Designing a nanobody against a putative quinol monooxygenase from Actinomycetes

The site on this putative quinol monooxygenase poses a problem of mixed chemistry. Across its helices, loop and strand, nonpolar leucine, phenylalanine, methionine and proline lie among charged side chains. A binder has to cover the greasy surface while leaving the polar groups either a partner or access to water. All structures and binding outcomes here are computed predictions, and none comes from an experiment.

Target sequence: MTAITVIARLTAREGQEDAVRAMSVSLVEPSRSEEGNLSYRTYNDATDARRWVVVEEWESREAFDRHLSSPHMASAFEAGAMLLDSPPVELIVATDDHARVDAPS

Starting nanobody (VHH) sequence: QVQLVESGGGLVQPGGRLRLSCAASGFTSSLWAMQWYRQSPGTERELVAAITSGRGTTDYGDSVKGRFTISRDNAKTTVYLEMNSLKPEDTATYYCSAWTWFKEYWGRGTQVTVSS

Here is the predicted structure of the unmutated complex.
């Protein structure tokens, strides 16, 4: 079973910055409570309130796939269709440990 | 293979109406939104209308609000754009798009020309 890191990028539609912030914040605790979640952090771009990055670590690809099917993600997809400029863009990286993110200092 | 196929474009006089259709096929996962965009030569694509697969919530670009209506069939595989009170400024290639979590898909477009 290989742990994975997921990096998702989101862009709010112009004028929807506050709504996207509320949605992004609302996903943190439910996602961290899921079986197989190792970490879940959301970041707003310091120079562009429309842009968000989510950095996630999951025990396996299967755990991440269950996350995407969760009720809180279903609600987020419905809201996001009206609030985002485009679907989230994701990079998925398989890792053998969590120290990889800390290696460059 | 994933396909989005638009149809229903054509030449129409100002004040006229058209109905565009977009048929989605080859999707194995749920679509969560479908949209219509349009583009005239030399311009950026512009959002015309969007509809969600869940609740069917709709949104429209300011320039078409009140004149255009997006809808979908019960199977959520075909979306429609009813275009009323058409103006020369609505002349464009109209594109259907669909979202899954990971990807945005585009059709090839259908031409709408509003001219006397």

Residues are numbered sequentially along each chain, without an antibody numbering scheme. Each candidate is made from, and compared with, the incumbent, the best design so far. Mutations are always in the binder.

1. What do Thr52 to Val and Gly54 to Leu do together? In CDR2, the threonine packs against and hydrogen bonds to target Glu78, which the glycine backbone also bonds to. Result: Predicted affinity decreases sharply, and no reliable complex emerges. Valine lacks the hydroxyl and leucine may crowd the loop, but the two effects cannot be separated.

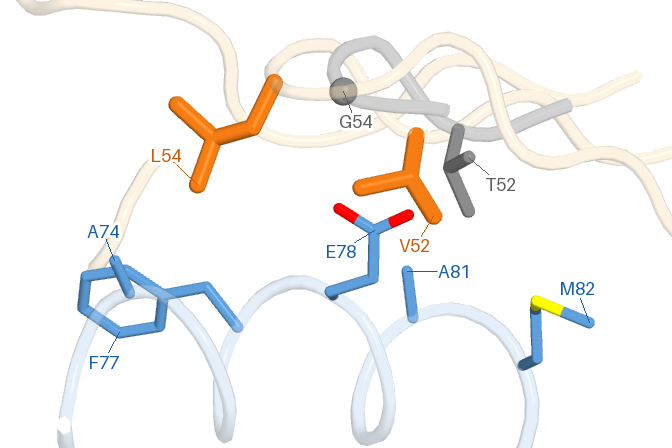
Thr52 to Val and Gly54 to Leu near target Phe77, Glu78 and Met82, with old side chains gray, new ones orange and target residues blue. Here and below, any dashes link polar atoms that lie close in one sampled model; the text goes by what most predictions agree on, which may be fewer bonds.

2. How do Trp99 to Leu and Trp101 to Ile fare in CDR3? Trp99 rests on target Ala81 and the loop from Leu84 to Pro87. Trp101 touches target Leu68, Met73, Phe77, Pro88 and Glu90, hydrogen bonding to the last. Result: The pair is predicted to be severely damaging, leaving the binder without a dependable placement. Removing both large rings probably sacrifices too much packing.

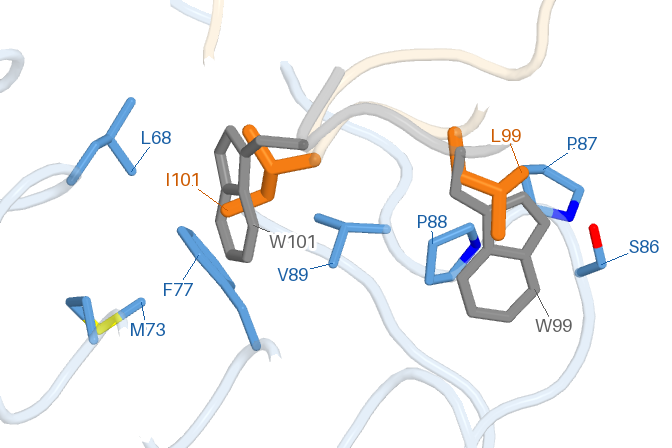
Trp99 to Leu and Trp101 to Ile, with target Leu68, Phe77 and Pro87.

3. What does Trp99 to Leu do alone? The indole covers target Ala81 and Leu84 through Pro87. Result: The predicted effect is strongly negative, again with no convincing complex. This mutation is enough to explain the previous outcome. Hydrophobicity alone seems insufficient here, perhaps because leucine cannot span the loop as a broad, flat ring does.

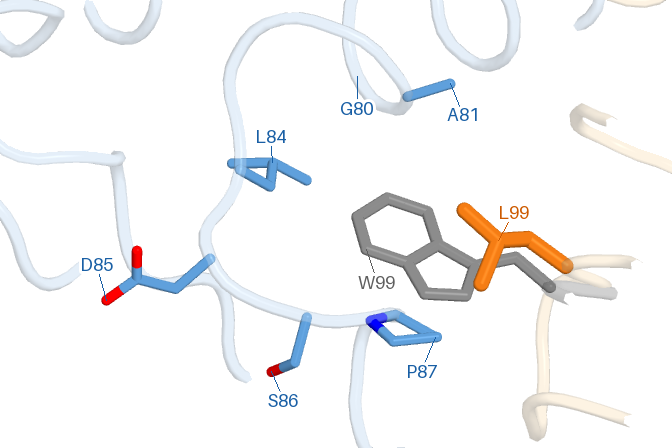
Trp99 to Leu beside target Ala81 and Leu84 through Pro87.

4. What follows from Arg55 to Phe? This CDR2 arginine lies against target Glu78 and hydrogen bonds to it through the backbone. Result: The mutation is predicted to be tolerated, with no real gain, so the incumbent stays. Phenylalanine makes both contacts, suggesting that the positive charge matters little even beside a glutamate.

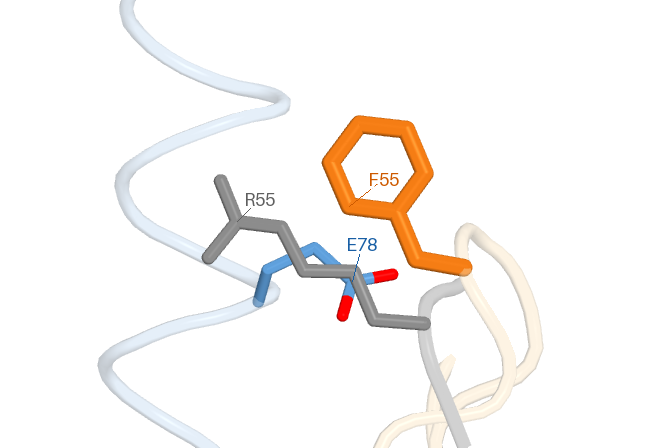
Arg55 to Phe beside target Glu78.

5. What happens with Trp101 to Leu and Lys103 to Asp? The tryptophan reaches target Leu68, Met73, Phe77, Pro88 and Glu90, while the lysine only grazes Pro87. Result: Predicted affinity increases, and this candidate becomes the incumbent. Leu101 keeps target Leu68 and Phe77 but gives up the rest, including the Glu90 hydrogen bond. Asp103 remains peripheral, and framework Leu47 now meets target Arg13. Leucine may fit the nonpolar patch more comfortably, although the charge reversal could also contribute.

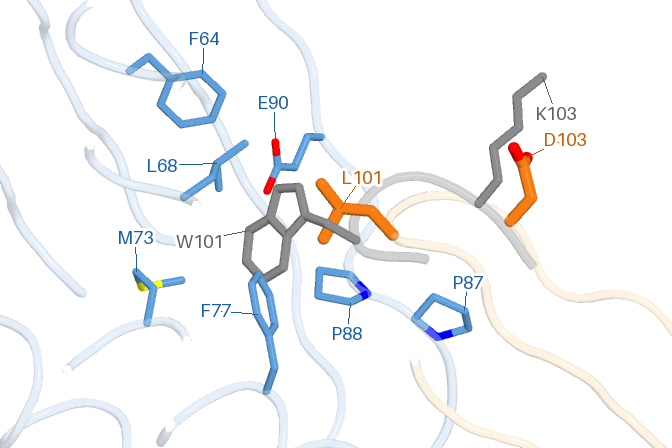
Trp101 to Leu and Lys103 to Asp, with target Leu68, Phe77, Pro87 and Glu90.

6. How does the design respond to Thr52 to Ile and Phe102 to Thr? Thr52 packs and hydrogen bonds at target Glu78, and Phe102 now just brushes Pro87. Result: The modelled interface deteriorates badly. Ile52 touches target Glu78, Ala81 and Met82 without the hydrogen bond, binder Ala50 loses Met82, and Thr102 makes only glancing contacts. Extra bulk at 52 may displace its neighbour, though the lost aromatic ring could matter too.

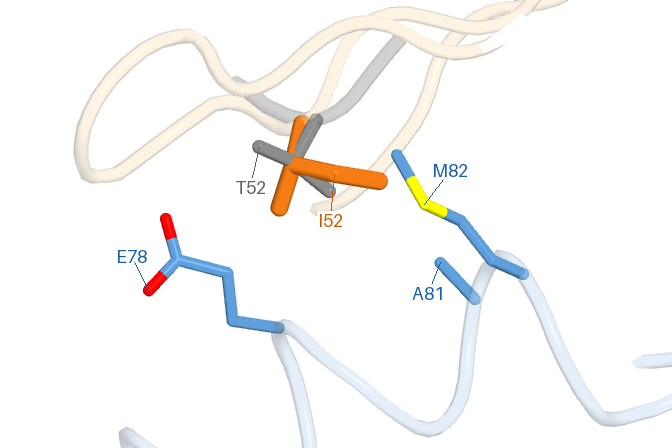
Thr52 to Ile near target Glu78, Ala81 and Met82.

7. What is the effect of Thr52 to Phe with Trp99 to Leu? The threonine engages target Glu78, and the tryptophan covers Ala81 and Leu84 through Pro87. Result: The pair is expected to hurt greatly, and no credible binding arrangement appears. Leu99 was already damaging alone, so this says little about Phe52 except that it offers no rescue.

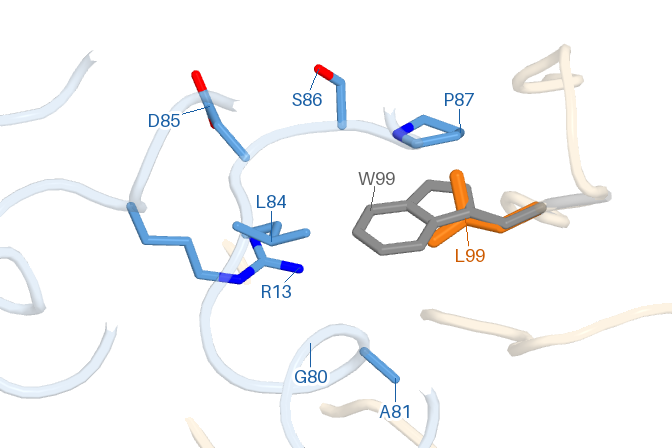
Trp99 to Leu, overlaid on the earlier design's pose, with target Ala81 and Leu84 through Pro87.

8. Where does Thr52 to Ala lead? The threonine both touches and hydrogen bonds to target Glu78. Result: The mutation is predicted to be advantageous and is carried forward. Ala52 still packs on Glu78, and the backbone of binder Gly56 gains a bond to it. Binder Ala33 and Trp32 pick up target Ala81 and Pro87, respectively, while the Tyr37 bond to target Arg13 and the Trp99 contact with Ala81 disappear. The hydroxyl appears dispensable, and a smaller side chain may let CDR2 settle against the helix.

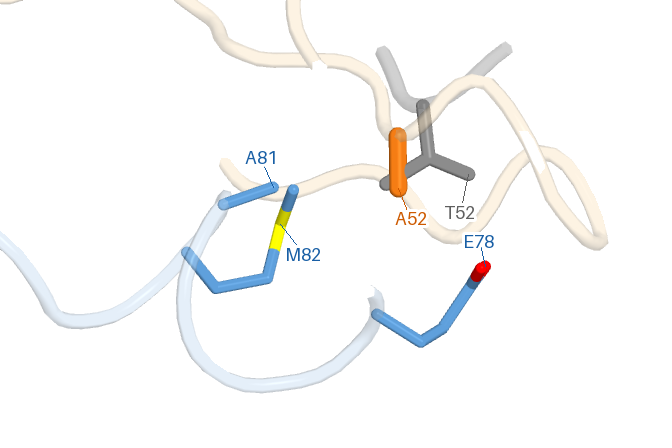
Thr52 to Ala near target Glu78, Ala81 and Met82.

9. What comes of Ala52 to Lys and Trp99 to Ser? The alanine sits against target Glu78, and the tryptophan against Leu84 through Pro87. Result: Predicted affinity decreases steeply, with no trustworthy complex to inspect. Lysine could in principle pair with the glutamate, but it may not fit, and serine removes nearly all the packing surface at 99. Either could be responsible.

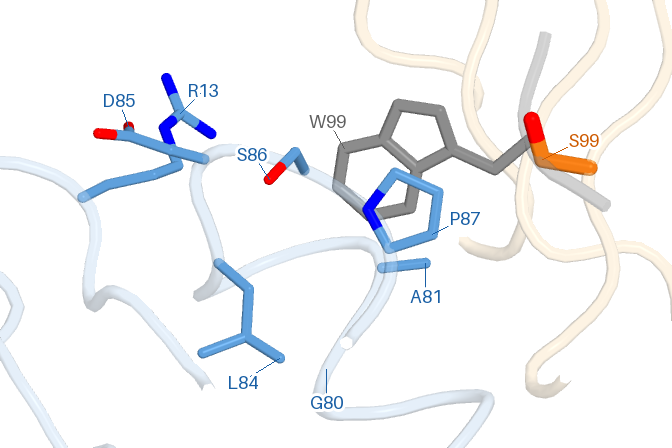
Trp99 to Ser with target Arg13 and Leu84 through Pro87.

10. How do Leu101 to Phe and Glu104 to Asn compare with the incumbent? Leu101 currently touches target Phe77, and Glu104 touches Pro87. Result: The predicted effect is negative. Phe101 reaches both Leu68 and Phe77, and Asn104 keeps Pro87, so the contacts do not explain the decline. An aromatic ring may suit 101 less well than leucine, or the lost charge at 104 may matter.

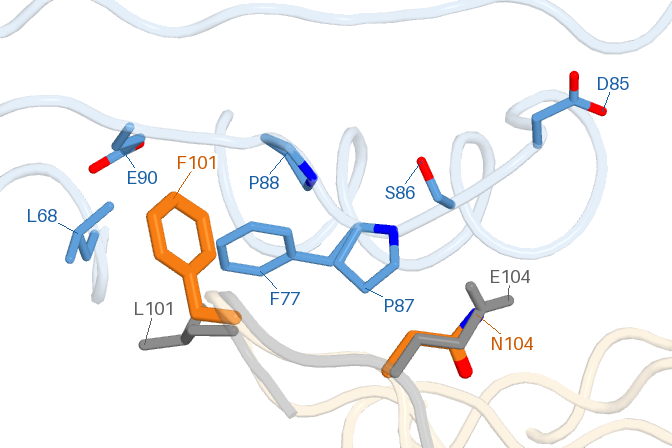
Leu101 to Phe and Glu104 to Asn, with target Leu68, Phe77 and Pro87.

11. What do Gly54 to Phe and Trp99 to Tyr bring? The glycine has only a faint contact with target Glu78, while the tryptophan lies along Leu84 through Pro87. Result: The combination is predicted to be highly damaging, and the binder finds no well-defined position. Tyrosine may be too small a substitute for the indole, but replacing a flexible glycine could also distort CDR2.

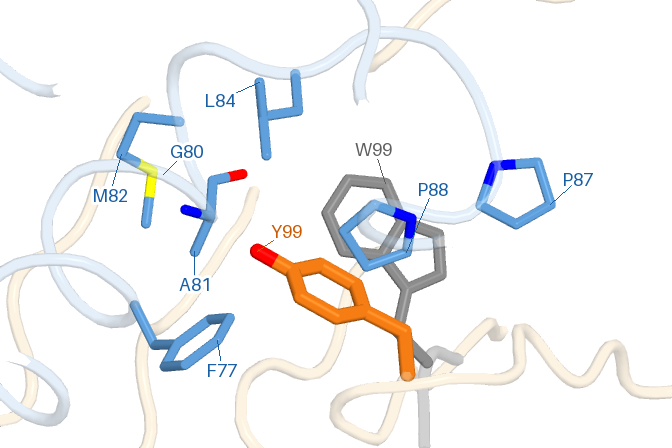
Trp99 to Tyr with target Ala81, Leu84 and Pro87.

12. What happens with Leu47 to Glu and Phe102 to Trp? The framework leucine leans on target Arg13, and the phenylalanine on Glu90. Result: These mutations are expected to hurt. Glu47 forms a salt bridge with Arg13, and Trp102 touches Glu90 and Ile92, yet the added contacts bring no net benefit. The salt bridge may not repay the cost of stripping water from its charges, or the larger ring may fit awkwardly.

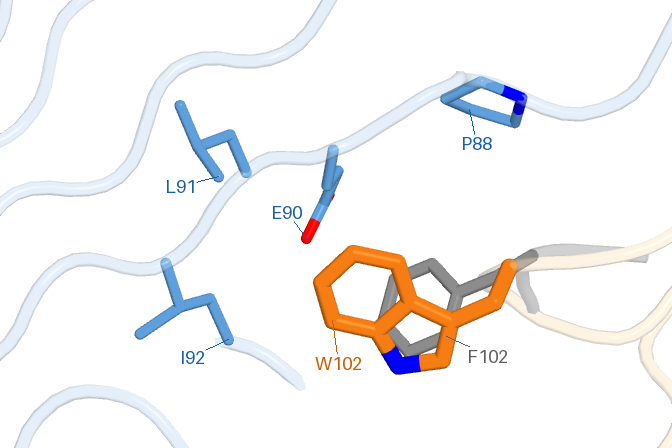
Phe102 to Trp beside target Glu90 and Ile92.

13. How do Ala50 to Pro and Ser53 to Ile affect the design? In CDR2, the alanine touches target Met82, and the serine has no lasting contact. Result: The modelled interface improves greatly, making this the new incumbent. Pro50 keeps Met82, and Ile53 still has no regular partner. The gains lie in CDR3, where Leu101 and Phe102 pack on target Val89 and Leu101 forms a backbone-to-backbone hydrogen bond with it. Binder Trp32 loses target Pro87, Gly56 loses its Glu78 bond, and Asp59 leaves Met82. A reshaped or stiffer CDR2 may reseat the whole binder, but neither mutation can be credited alone.

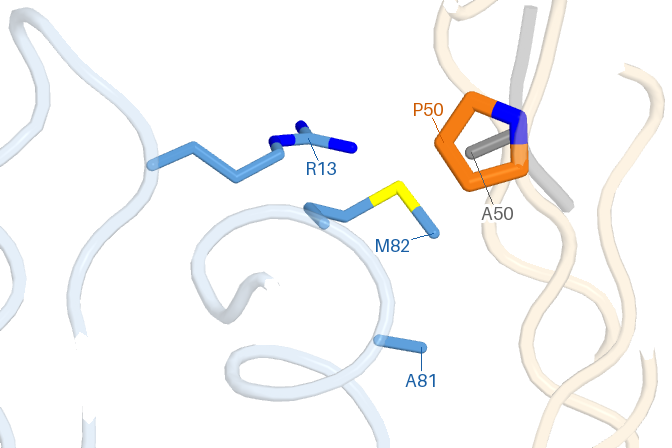
Ala50 to Pro near target Arg13, Ala81 and Met82.

14. What does Ile51 to Leu change? This CDR2 isoleucine only skims target Ala81 and Met82. Result: Predicted affinity decreases. Leucine is just as marginal a contact, but binder Arg55 and Thr57 lose their backbone bonds to target Glu78, and Arg55 forms a salt bridge to it instead. Isoleucine probably supports the loop's shape, and the ion pair does not appear to compensate.

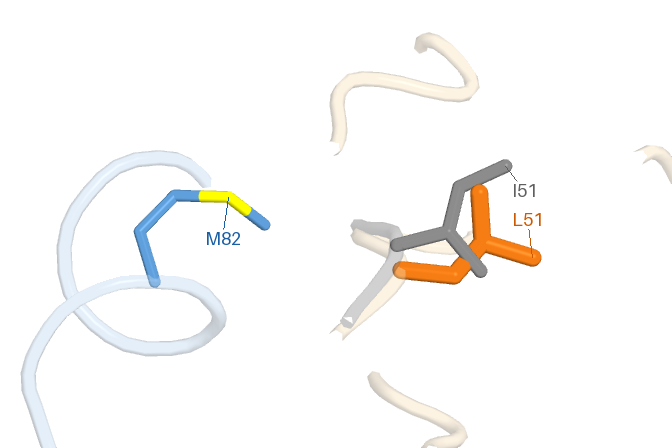
Ile51 to Leu near target Met82.

15. What is the outcome of Trp99 to Arg? The indole packs along target Leu84 through Pro87, a stretch that includes acidic Asp85. Result: The predicted effect is heavily negative. Arg99 hydrogen bonds to target Ser86 and the Leu84 backbone and touches Pro88, while binder Ala52 loses its packing and Thr57 its hydrogen bonds at Glu78. Polar bonds seem a poor substitute for the broad ring, whose loss apparently unsettles CDR2 as well.

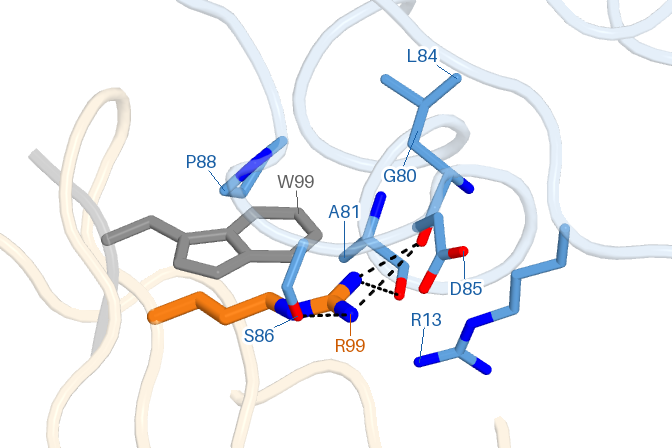
Trp99 to Arg with target Leu84, Asp85, Ser86 and Pro88.

16. How does Ala52 to Gly fare? The alanine's methyl group rests on target Glu78. Result: The modelled interface deteriorates. Glycine makes only slight contact with Glu78 and Ala81. Binder Gly54 gains a backbone bond to Glu78 and nearby packing shifts, but Leu101 loses both its packing and its bond to target Val89. A methyl group seems to fill this space well, whereas glycine may leave a gap or loosen the loop.

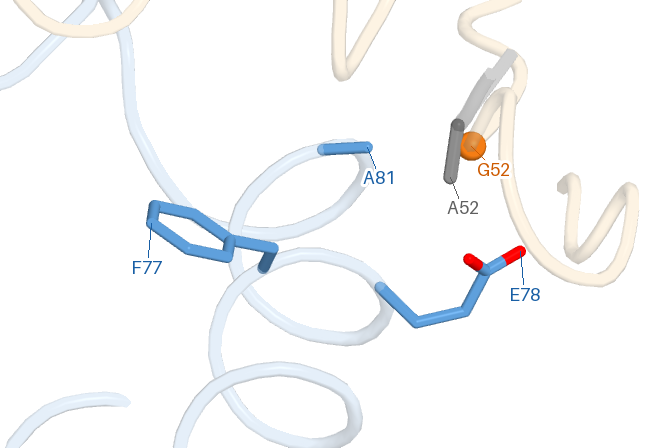
Ala52 to Gly near target Phe77, Glu78 and Ala81.

17. What do Arg55 to Asn and Thr100 to Ile do? Arg55 packs against target Glu78 and bonds to it through the backbone, while Thr100 in CDR3 hardly reaches Pro87. Result: Predicted affinity is essentially unchanged, and the incumbent remains. Asn55 keeps the packing, but its backbone bond is lost, as are the Thr57 bonds to Glu78. Ile100 has no consistent contact. Binder Phe102 takes over target Leu68 from Leu101, and Trp32 regains Pro87, so gains and losses may cancel.

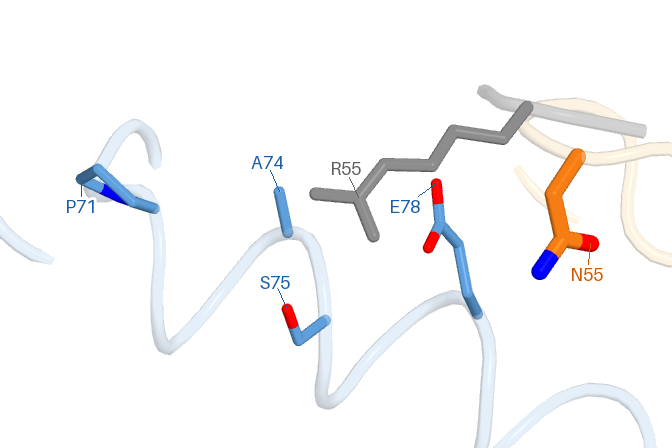
Arg55 to Asn with target Ala74, Ser75 and Glu78.

18. What follows from Arg55 to Ser? The arginine offers target Glu78 both packing and a backbone hydrogen bond. Result: The mutation is predicted to be damaging. Ser55 hydrogen bonds to Glu78 but no longer packs on it, and binder Ala52 loses that packing too. The backbone bonds from Thr57 to target Glu78 and from Leu101 to Val89 also go. Arginine, phenylalanine and asparagine all lie against the glutamate, so serine may simply be too short.

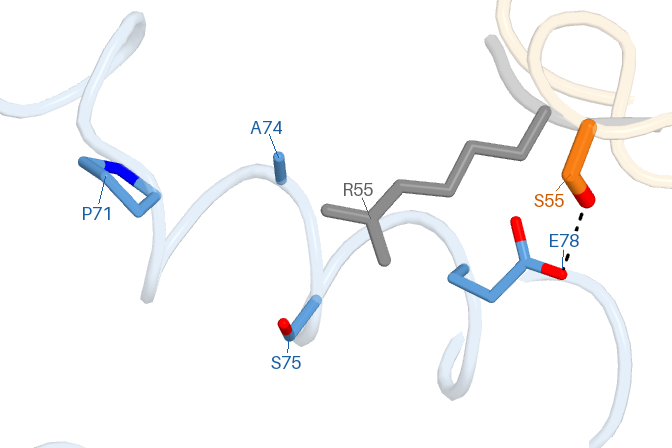
Arg55 to Ser with target Ala74, Ser75 and Glu78.

19. How do Trp99 to Lys and Phe102 to Leu perform? Trp99 covers target Leu84 through Pro87, and Phe102 lies on Val89, Glu90 and Ile92. Result: Predicted affinity decreases drastically, and no reliable complex is found. Losing the indole is the likely cause, given the other substitutions at 99, so the effect of Leu102 remains unknown.

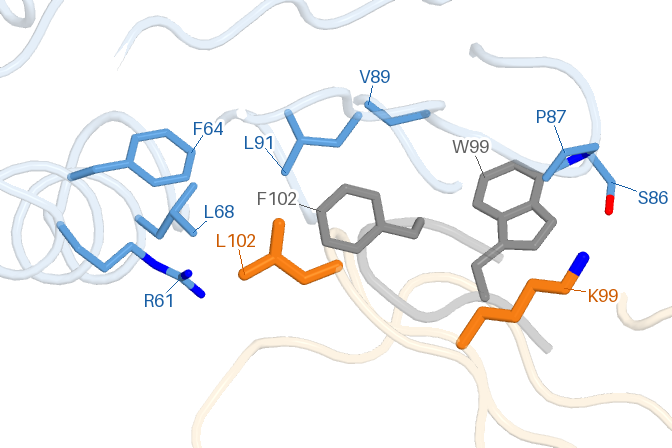
Trp99 to Lys and Phe102 to Leu, with target Leu68, Ser86, Pro87 and Val89.

The best design overall is candidate 13, which carries Ala50 to Pro, Thr52 to Ala, Ser53 to Ile, Trp101 to Leu and Lys103 to Asp. Its interface is confidently modelled, and its predicted affinity is far above that of the start.

Final sequence: QVQLVESGGGLVQPGGRLRLSCAASGFTSSLWAMQWYRQSPGTERELVAPIAIGRGTTDYGDSVKGRFTISRDNAKTTVYLEMNSLKPEDTATYYCSAWTLFDEYWGRGTQVTVSS

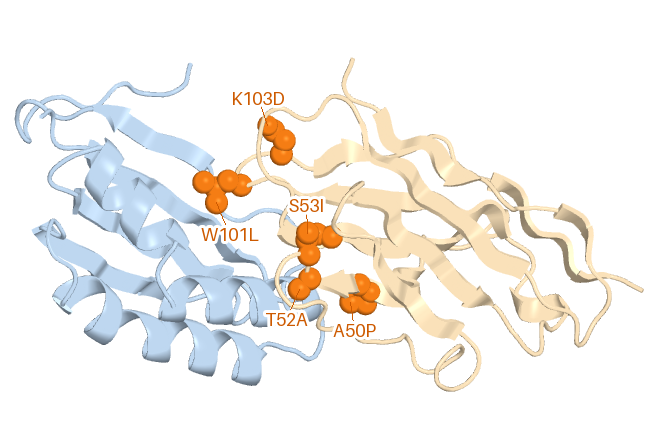
The final complex, with the target pale blue, the binder pale orange and side chains that differ from the start shown as orange spheres.

What does this target want from a binder? The predictions most clearly favor tryptophan at 99, spread over target Leu84 through Pro87. Leucine and arginine there are each very damaging alone, and every pair that replaces it also fares very poorly. Nearby, the favored design has Leu101 on target Leu68, Phe77 and Val89, with a backbone bond to Val89, and Phe102 on Val89, Glu90 and Ile92. Binder Trp32 covers target Phe77, Gly80, Ala81 and Pro88, although its importance is untested.

Around target Glu78 and Met82, the predictions favor a closely fitted CDR2: alanine at 52, isoleucine at 51, a side chain at 55 long enough to pack on the glutamate, and Pro50 together with Ile53. Thr57 supplies hydrogen bonds to Glu78 in this arrangement.

The predictions disfavor glycine at 52 and serine at 55. Bulky residues at 52 or 54 and replacements for Phe102 also look unpromising, though they appear only in pairs. Adding charge pairs is no shortcut either, since both candidates that gain a salt bridge, to target Arg13 or Glu78, have lower predicted affinity.